# Mutating a minibinder against a putative pyridoxamine 5'-phosphate oxidase domain

The target is the pyridoxamine 5'-phosphate oxidase putative domain-containing protein from Hyphomicrobiales.

Target sequence: MLASEVAQLIEGQVMILVATRDESHRPMIGRGSGARHDRATGLVHVLVSQSQWPRTVAEARHGRAIATTFVQPDTYRSCQIKGIITESGPADEAASAWGRHYVQEQLSLMNRLGVTRLQLSSTLSDRDLVHISFRPTDIFDQTPGPGAGRRLEPMAEGGA

Starting binder: MYKLKVFEEEDGSIVTVKVVVEDVDTGEETVIARGEVDLDSEDVDFDSNGMSRVLQNPVIVDLVVQFFEDGEEQVLELDEEELEELLAQIR

Computed backbone of the complex, before any changes:
Amino acid sequence: MLASEVAQLIEGQVMILVATRDESHRPMIGRGSGARHDRATGLVHVLVSQSQWPRTVAEARHGRAIATTFVQPDTYRSCQIKGIITESGPADEAASAWGRHYVQEQLSLMNRLGVTRLQLSSTLSDRDLVHISFRPTDIFDQTPGPGAGRRLEPMAEGGA
Amino acid sequence: MYKLKVFEEEDGSIVTVKVVVEDVDTGEETVIARGEVDLDSEDVDFDSNGMSRVLQNPVIVDLVVQFFEDGEEQVLELDEEELEELLAQIR
Repeated sequence: MLASEVAQLIEGQVMILVATRDESHRPMIGRGSGARHDRATGLVHVLVSQSQWPRTVAEARHGRAIATTFVQPDTYRSCQIKGIITESGPADEAASAWGRHYVQEQLSLMNRLGVTRLQLSSTLSDRDLVHISFRPTDIFDQTPGPGAGRRLEPMAEGGA
Repeated sequence: MYKLKVFEEEDGSIVTVKVVVEDVDTGEETVIARGEVDLDSEDVDFDSNGMSRVLQNPVIVDLVVQFFEDGEEQVLELDEEELEELLAQIR
């Protein structure tokens, strides 16, 4: 379960990095095309283009570790959420629409910040999305400054 | 002319990914970011010291994620103005 401020951050206009590890524990890193917190289950859902990041997606299997990093480009506010993957598979149409909306908004934001469309399109796609669900186990504030790397505690929901 | 490079170095179980600027005329290299992972650890944490700051730059993000996708060194050639713009964004 994520605190409201963390959930708002990851659901906003943030750059998303998704890391998985192969069997030799070497990291595989790709970009995410949207993320959401599911308050009913406490899971985090992230979309990753399989055609663009095939190695990252290939290692996103049930029971495997995952780390996600979320960065607001204009403020540098950021966090990292680590967890254990519960499910991954092709995004259905609702998730695909959600990913297309995210990518479209990212292109608009980055264009306003001076990042060329060509540069962004080489690293961020809304095609062939895979929906990865994970249970968060650790949350870290990575906003640059004195508190960088500080562990944040997940909130327990329904257990109060 | 400059080269922005992303590559890895391995020492035992420690893999260090570096983002480096090379001055092509002098051969001088400056490390502008690095991240470490311990292959013997079950922790997936790639980002350690300073990497998160440079990964806020879209050009550097592109090179880093392409490095992981290709498994080979990535190089982007920059002139002086382009390098100055990049460095200003990560300060």

Every structure and every effect on binding described here is computed, not measured.

1. The L39S/E69L mutant is predicted to bind worse than the starting design. In that design, binder loop residue L39 rests against target R26 and makes a backbone hydrogen bond to H25, while E69, in the binder's first helix, meets target W53, P54 and R55. The mutant cannot be placed reliably, so the loss cannot be traced to a contact or to either mutation.

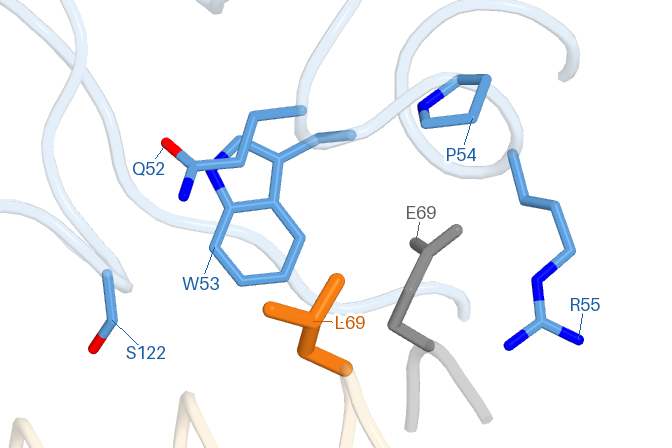
E69L near target W53, P54 and R55, with the old side chain gray, the new one orange and target residues blue. Only one of the repeated predictions is pictured each time, with dashes for its possible hydrogen bonds; the discussion ignores those that don't recur across predictions.

2. Carrying S41D, the binder roughly matches the starting design in predicted binding. Both serine and aspartate hydrogen-bond through the backbone to target R21 and H25, which may be why the added charge matters little. The starting design remains the current lead.

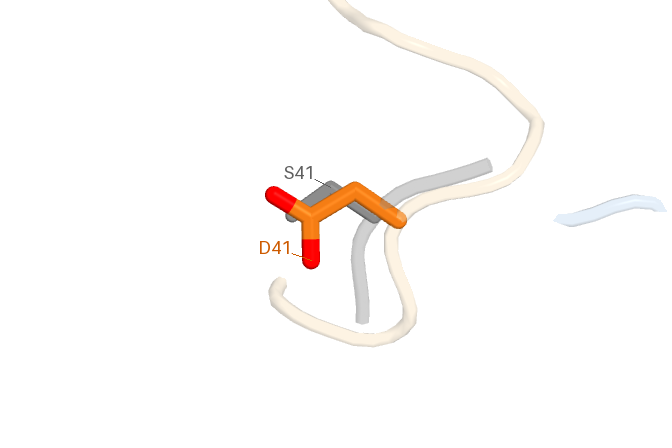
S41D, with no target residue near enough to be drawn.

3. Swap in Q56H and predicted binding strengthens. In this binder loop, glutamine touches target V71 and Y76 and hydrogen-bonds to the Y76 backbone; histidine keeps only the packing against Y76. Its ring may suit the tyrosine better, though the gain could also come from the first helix, where binder V61 now reaches target M15 and binder D62 bonds to target S121. Q56H is carried forward.

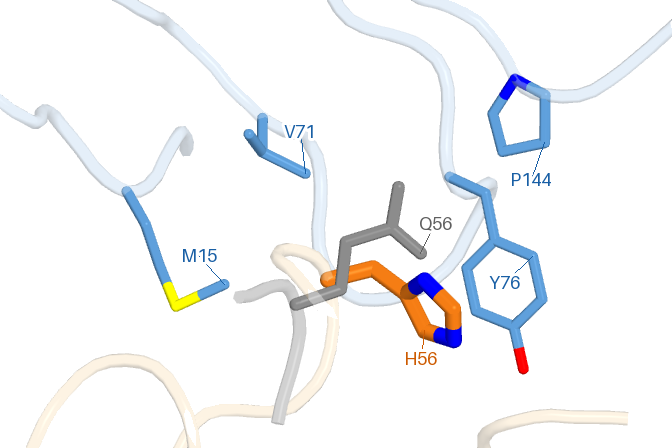
Q56H among target M15, V71, Y76 and P144.

4. Applied to the current lead, L39R/S41K/N49A/L55I is predicted to be very detrimental. Binder I55 still meets target L17, and position 49 has no stable contact either way. But R39 and K41 give up their backbone hydrogen bonds, and the salt bridge from binder E10 to target R26 breaks. New positive charges near target R21 and R26 are plausible culprits, though neither mutation is isolated.

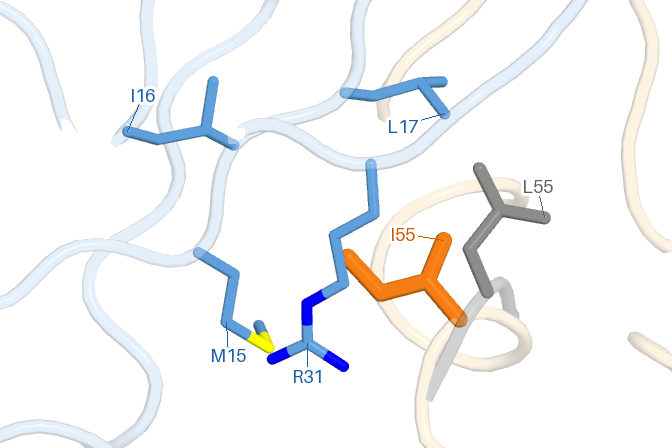
L55I near target M15, L17 and R31, with the old binder laid onto the new pose.

5. Relative to the current lead, L39V/D47S/R53N/V59K gives a much poorer predicted binder. V39 keeps the backbone bond to target H25 but no longer lies against R26, and the other three positions make glancing contact at most. The binder shifts, and its V44 leaves target A19 and R21. Valine may be too short to replace leucine, but any of the four mutations could contribute.

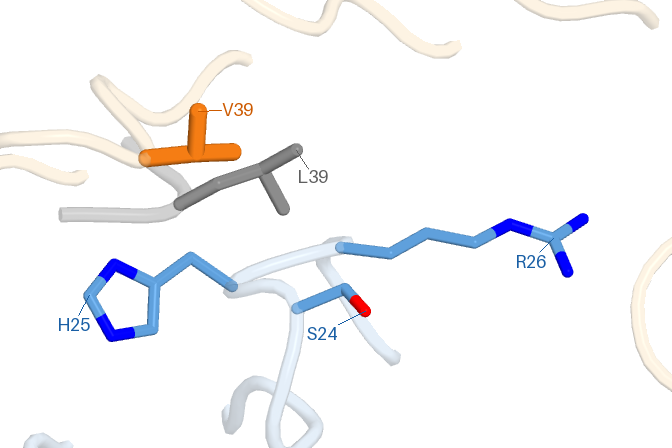
L39V beside target S24, H25 and R26, with the old binder laid onto the new pose.

6. The L39Y/L76Y mutant is predicted to bind far worse than the current lead. Binder position 76 has no lasting target contact before or after. Y39 hydrogen-bonds to target R26 and reaches P27, but binder E8 and E10 both lose their salt bridges to R26. The bulky tyrosine may gain its bond at the expense of more valuable charge pairs.

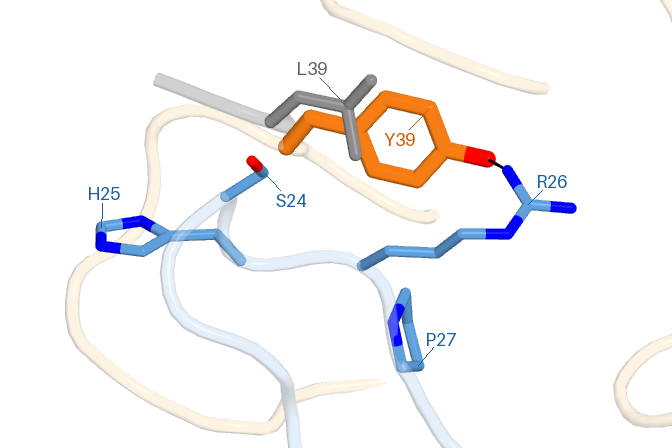
L39Y beside target H25, R26 and P27.

7. With L39S/V59K, the binder falls far short of the current lead in computed binding. Like valine, S39 holds target H25 but lets go of R26, and the pose again shifts, with binder D62 losing a salt bridge to target R31. Binder K59 finds no steady partner, yet it is present in both shifted mutants, so it cannot be cleared.

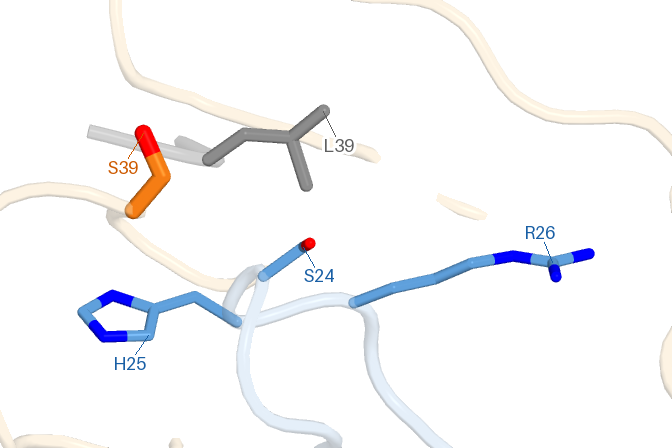
L39S beside target S24, H25 and R26.

8. Introduce L55V/F68M/E69Q/D70Y and the binder ends up weaker in the prediction. V55 adds contact with target V71, Q69 hydrogen-bonds to target I29, R55 and T56, and Y70 bonds to the backbone of target Q52. Against that, M68 loses target P27 and R55, and binder S41 and V44 release target R21. The new bonds apparently do not repay the losses.

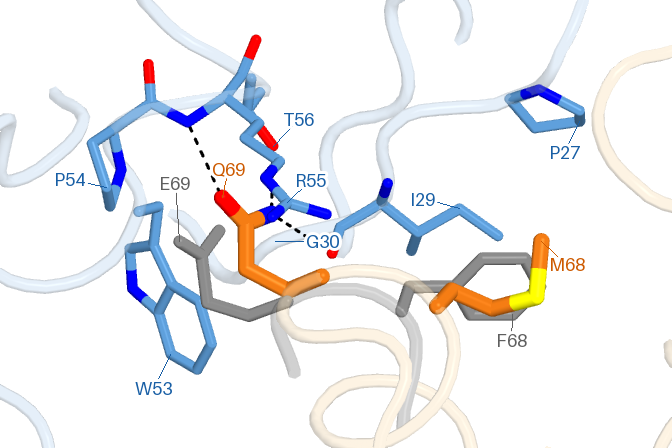
E69Q and F68M near target P27, I29, W53, R55 and T56.

9. On its own, F68M is predicted to be strongly detrimental. Methionine still touches target P27 and I29, although the backbone hydrogen bond to R55 disappears. A flexible chain probably covers this hydrophobic patch less well than a rigid, flat ring. The milder loss in the previous mutant suggests that its other mutations partly compensate.

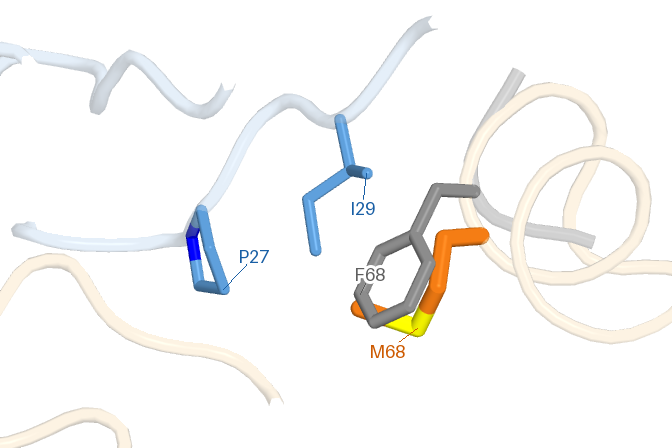
F68M against target P27 and I29.

10. Compared with the current lead, H56F/V59K/F68I/E77Y makes a far poorer predicted binder. It replaces both the histidine against target Y76 and the phenylalanine against target P27 and I29, whereas binder V59 and E77 have no stable contacts to lose. Removing the ring at 68 is a reasonable suspect, but without a trustworthy pose the contacts cannot settle it.

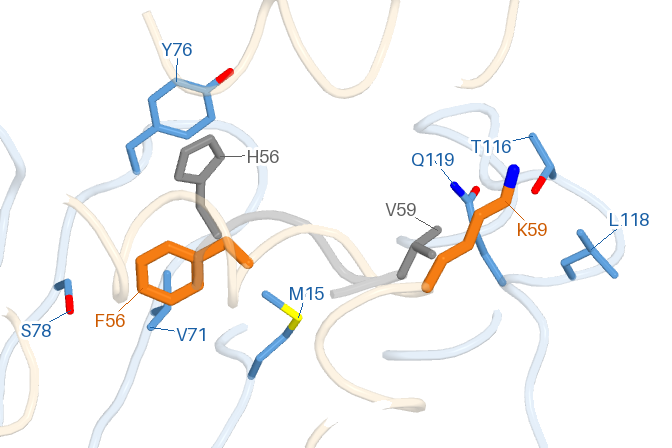
H56F and V59K laid onto the earlier design's pose, near target M15, V71, Y76 and L118.

11. The F68Y mutant is predicted to bind about as well as the current lead and is not kept. Tyrosine covers target P27 and I29 and, like methionine, lacks the backbone bond to R55. Since only methionine is costly, the aromatic ring looks more important than that bond.

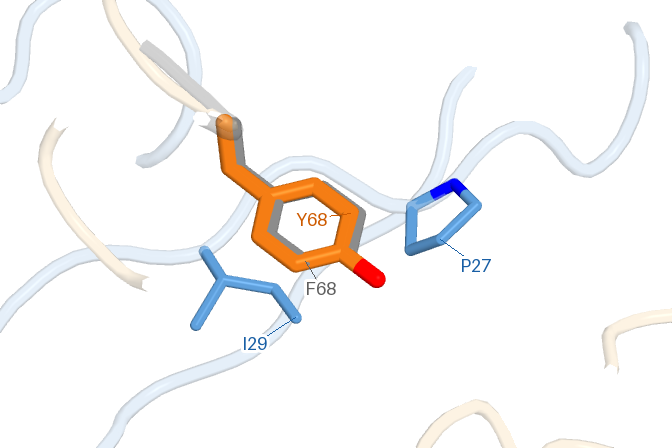
F68Y against target P27 and I29.

12. The binder carrying D43A underperforms the current lead in predicted binding. Its backbone bond to target R21 survives, so the direct contact does not explain the result. Aspartate may offer useful negative charge near target R21 and K82, and the binder's first helix also loses contacts with target P54, S121 and T123.

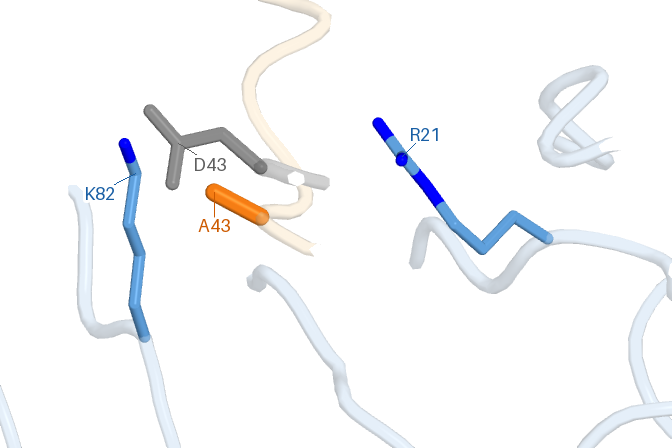
D43A near target R21 and K82.

13. Put in V65A and modelled binding weakens. In the binder's first helix, valine sits against target G30, W53 and T123. Alanine keeps the first two and picks up I29, but loses T123, as does binder D62. Valine's extra methyl groups probably help fill the space between helix and target.

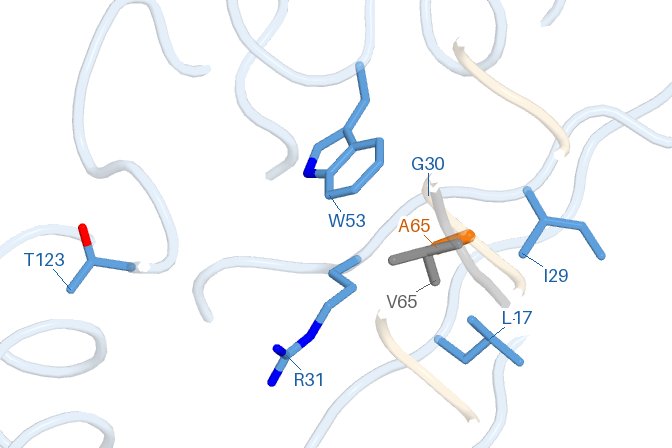
V65A among target I29, G30, W53 and T123.

14. Applied to the current lead, R53H/E69K is predicted to be beneficial. Binder H53 grazes target P144, where arginine has no steady contact. K69 stays against target W53 but trades P54 and R55 for a hydrogen bond to the S122 backbone, and binder E77 gains a backbone bond to target R117. Neither mutation can be credited alone, and both are carried forward.

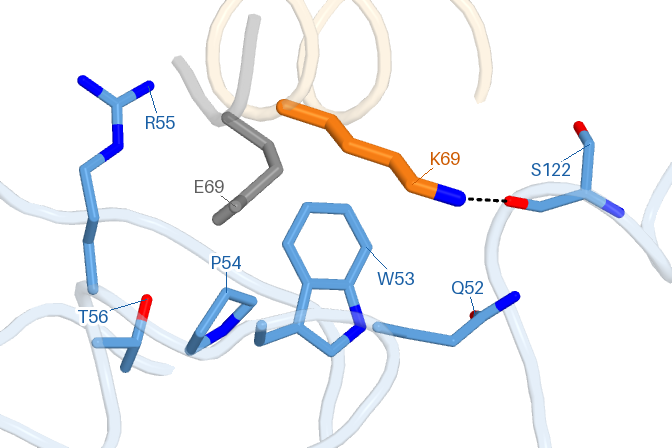
E69K near target W53, P54, R55 and S122.

15. Relative to the current lead, S48F/S52Q/V64I/K69E makes a better predicted binder. Two loop serines that only skim the target give way to longer side chains: F48 lies against target P27 and I29, and Q52 hydrogen-bonds to target Q142 and touches A148. Binder I64 makes no stable contact, while the restored E69 regains target P54 and R55. Fuller coverage of the hydrophobic patch and the new polar bond are likely contributors, though neither is isolated. All four mutations are kept.

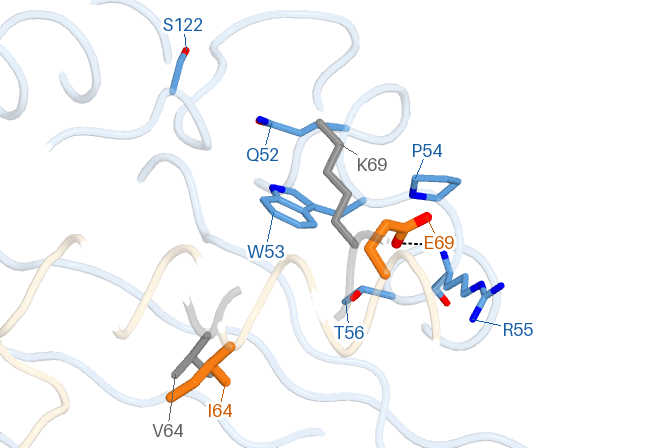
K69E and V64I, with target W53, P54, R55 and S122.

16. The G71E mutant is predicted to bind much like the current lead. Glutamate turns a passing contact with target R55 into packing and a salt bridge, while binder V65 loses target T123. The charge pair may barely repay the cost of shedding water and replacing a flexible loop glycine. G71 stays.

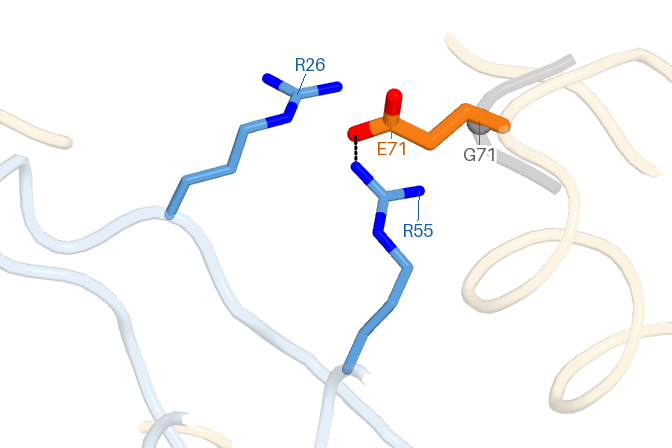
G71E near target R26 and R55.

17. With H53F/E85D, the binder trails the current lead badly in predicted binding. F53 settles more fully against target P144, but neighbouring binder Q52 loses its hydrogen bond to target Q142. Position 85, in the binder's second helix, has no persistent target contact, although aspartate is a poorer helix former than glutamate. Either effect could matter, and the contacts hardly explain so large a drop.

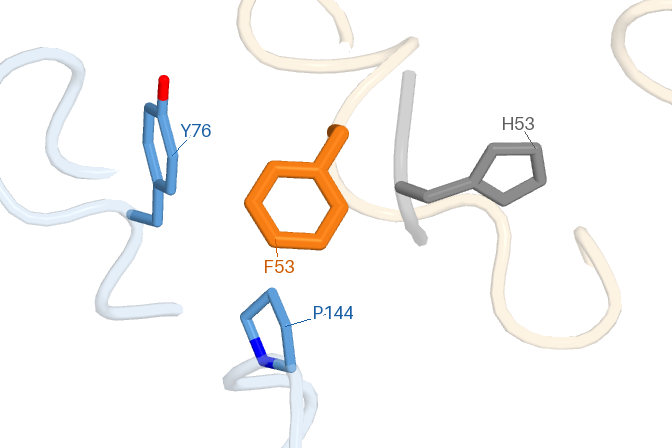
H53F near target Y76 and P144.

18. Swap in D43W/F48V/Q66S/E69F and the binder is expected to be far weaker. W43 trades the backbone bond to target R21 for contact with D138, and V48 leaves target P27 and I29 for Q142. S66 scarcely reaches target T123, and F69 retains only target W53. Several anchoring points erode together, so no single mutation takes the blame.

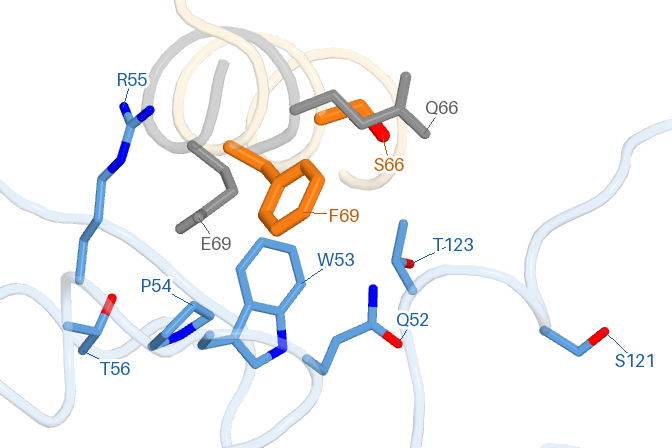
E69F and Q66S near target W53, P54, R55 and T123.

The best design overall is mutant 15, which has a confidently modelled interface and is predicted to bind far better than the start. With E69 restored, its net mutations are S48F/S52Q/R53H/Q56H/V64I.

Final binder: MYKLKVFEEEDGSIVTVKVVVEDVDTGEETVIARGEVDLDSEDVDFDFNGMQHVLHNPVIVDLIVQFFEDGEEQVLELDEEELEELLAQIR

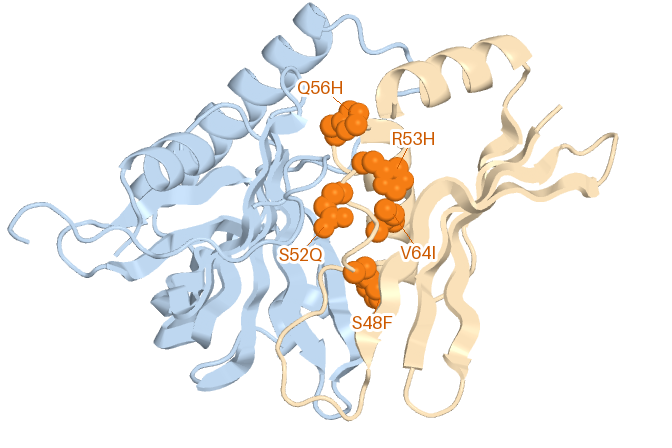
The final complex, with the target pale blue, the binder pale orange and side chains that differ from the start as orange spheres.

The predictions favor aromatic coverage of target P27 and I29. Binder position 68 gives the clearest evidence, accepting phenylalanine or tyrosine but not methionine, and F46 and F48 join it around P27. Along the first helix, valine beats alanine at 65, while P58 meets target M110 and V115 and D62 pairs with target R31. In the preceding loop, histidine is preferred to glutamine at 56, against target Y76. Binder Q52, bonded to target Q142, and H53 look worth keeping, though they and F48 are supported only by combined mutations. Position 69 carries either glutamate or lysine against target W53 in improved designs.

Along target R21 to R26, the predictions favor preserving the backbone hydrogen bonds from binder positions 39, 41 and 43, with leucine at 39, serine or aspartate at 41 and aspartate at 43, together with the salt bridges from binder E8 and E10 to target R26. Every mutant replacing L39 or introducing V59K fares worse, though neither change is tested alone. Positive charges at 39 and 41 also look best avoided, as do bulky side chains that gain a contact while displacing a neighbour's hydrogen bond or salt bridge.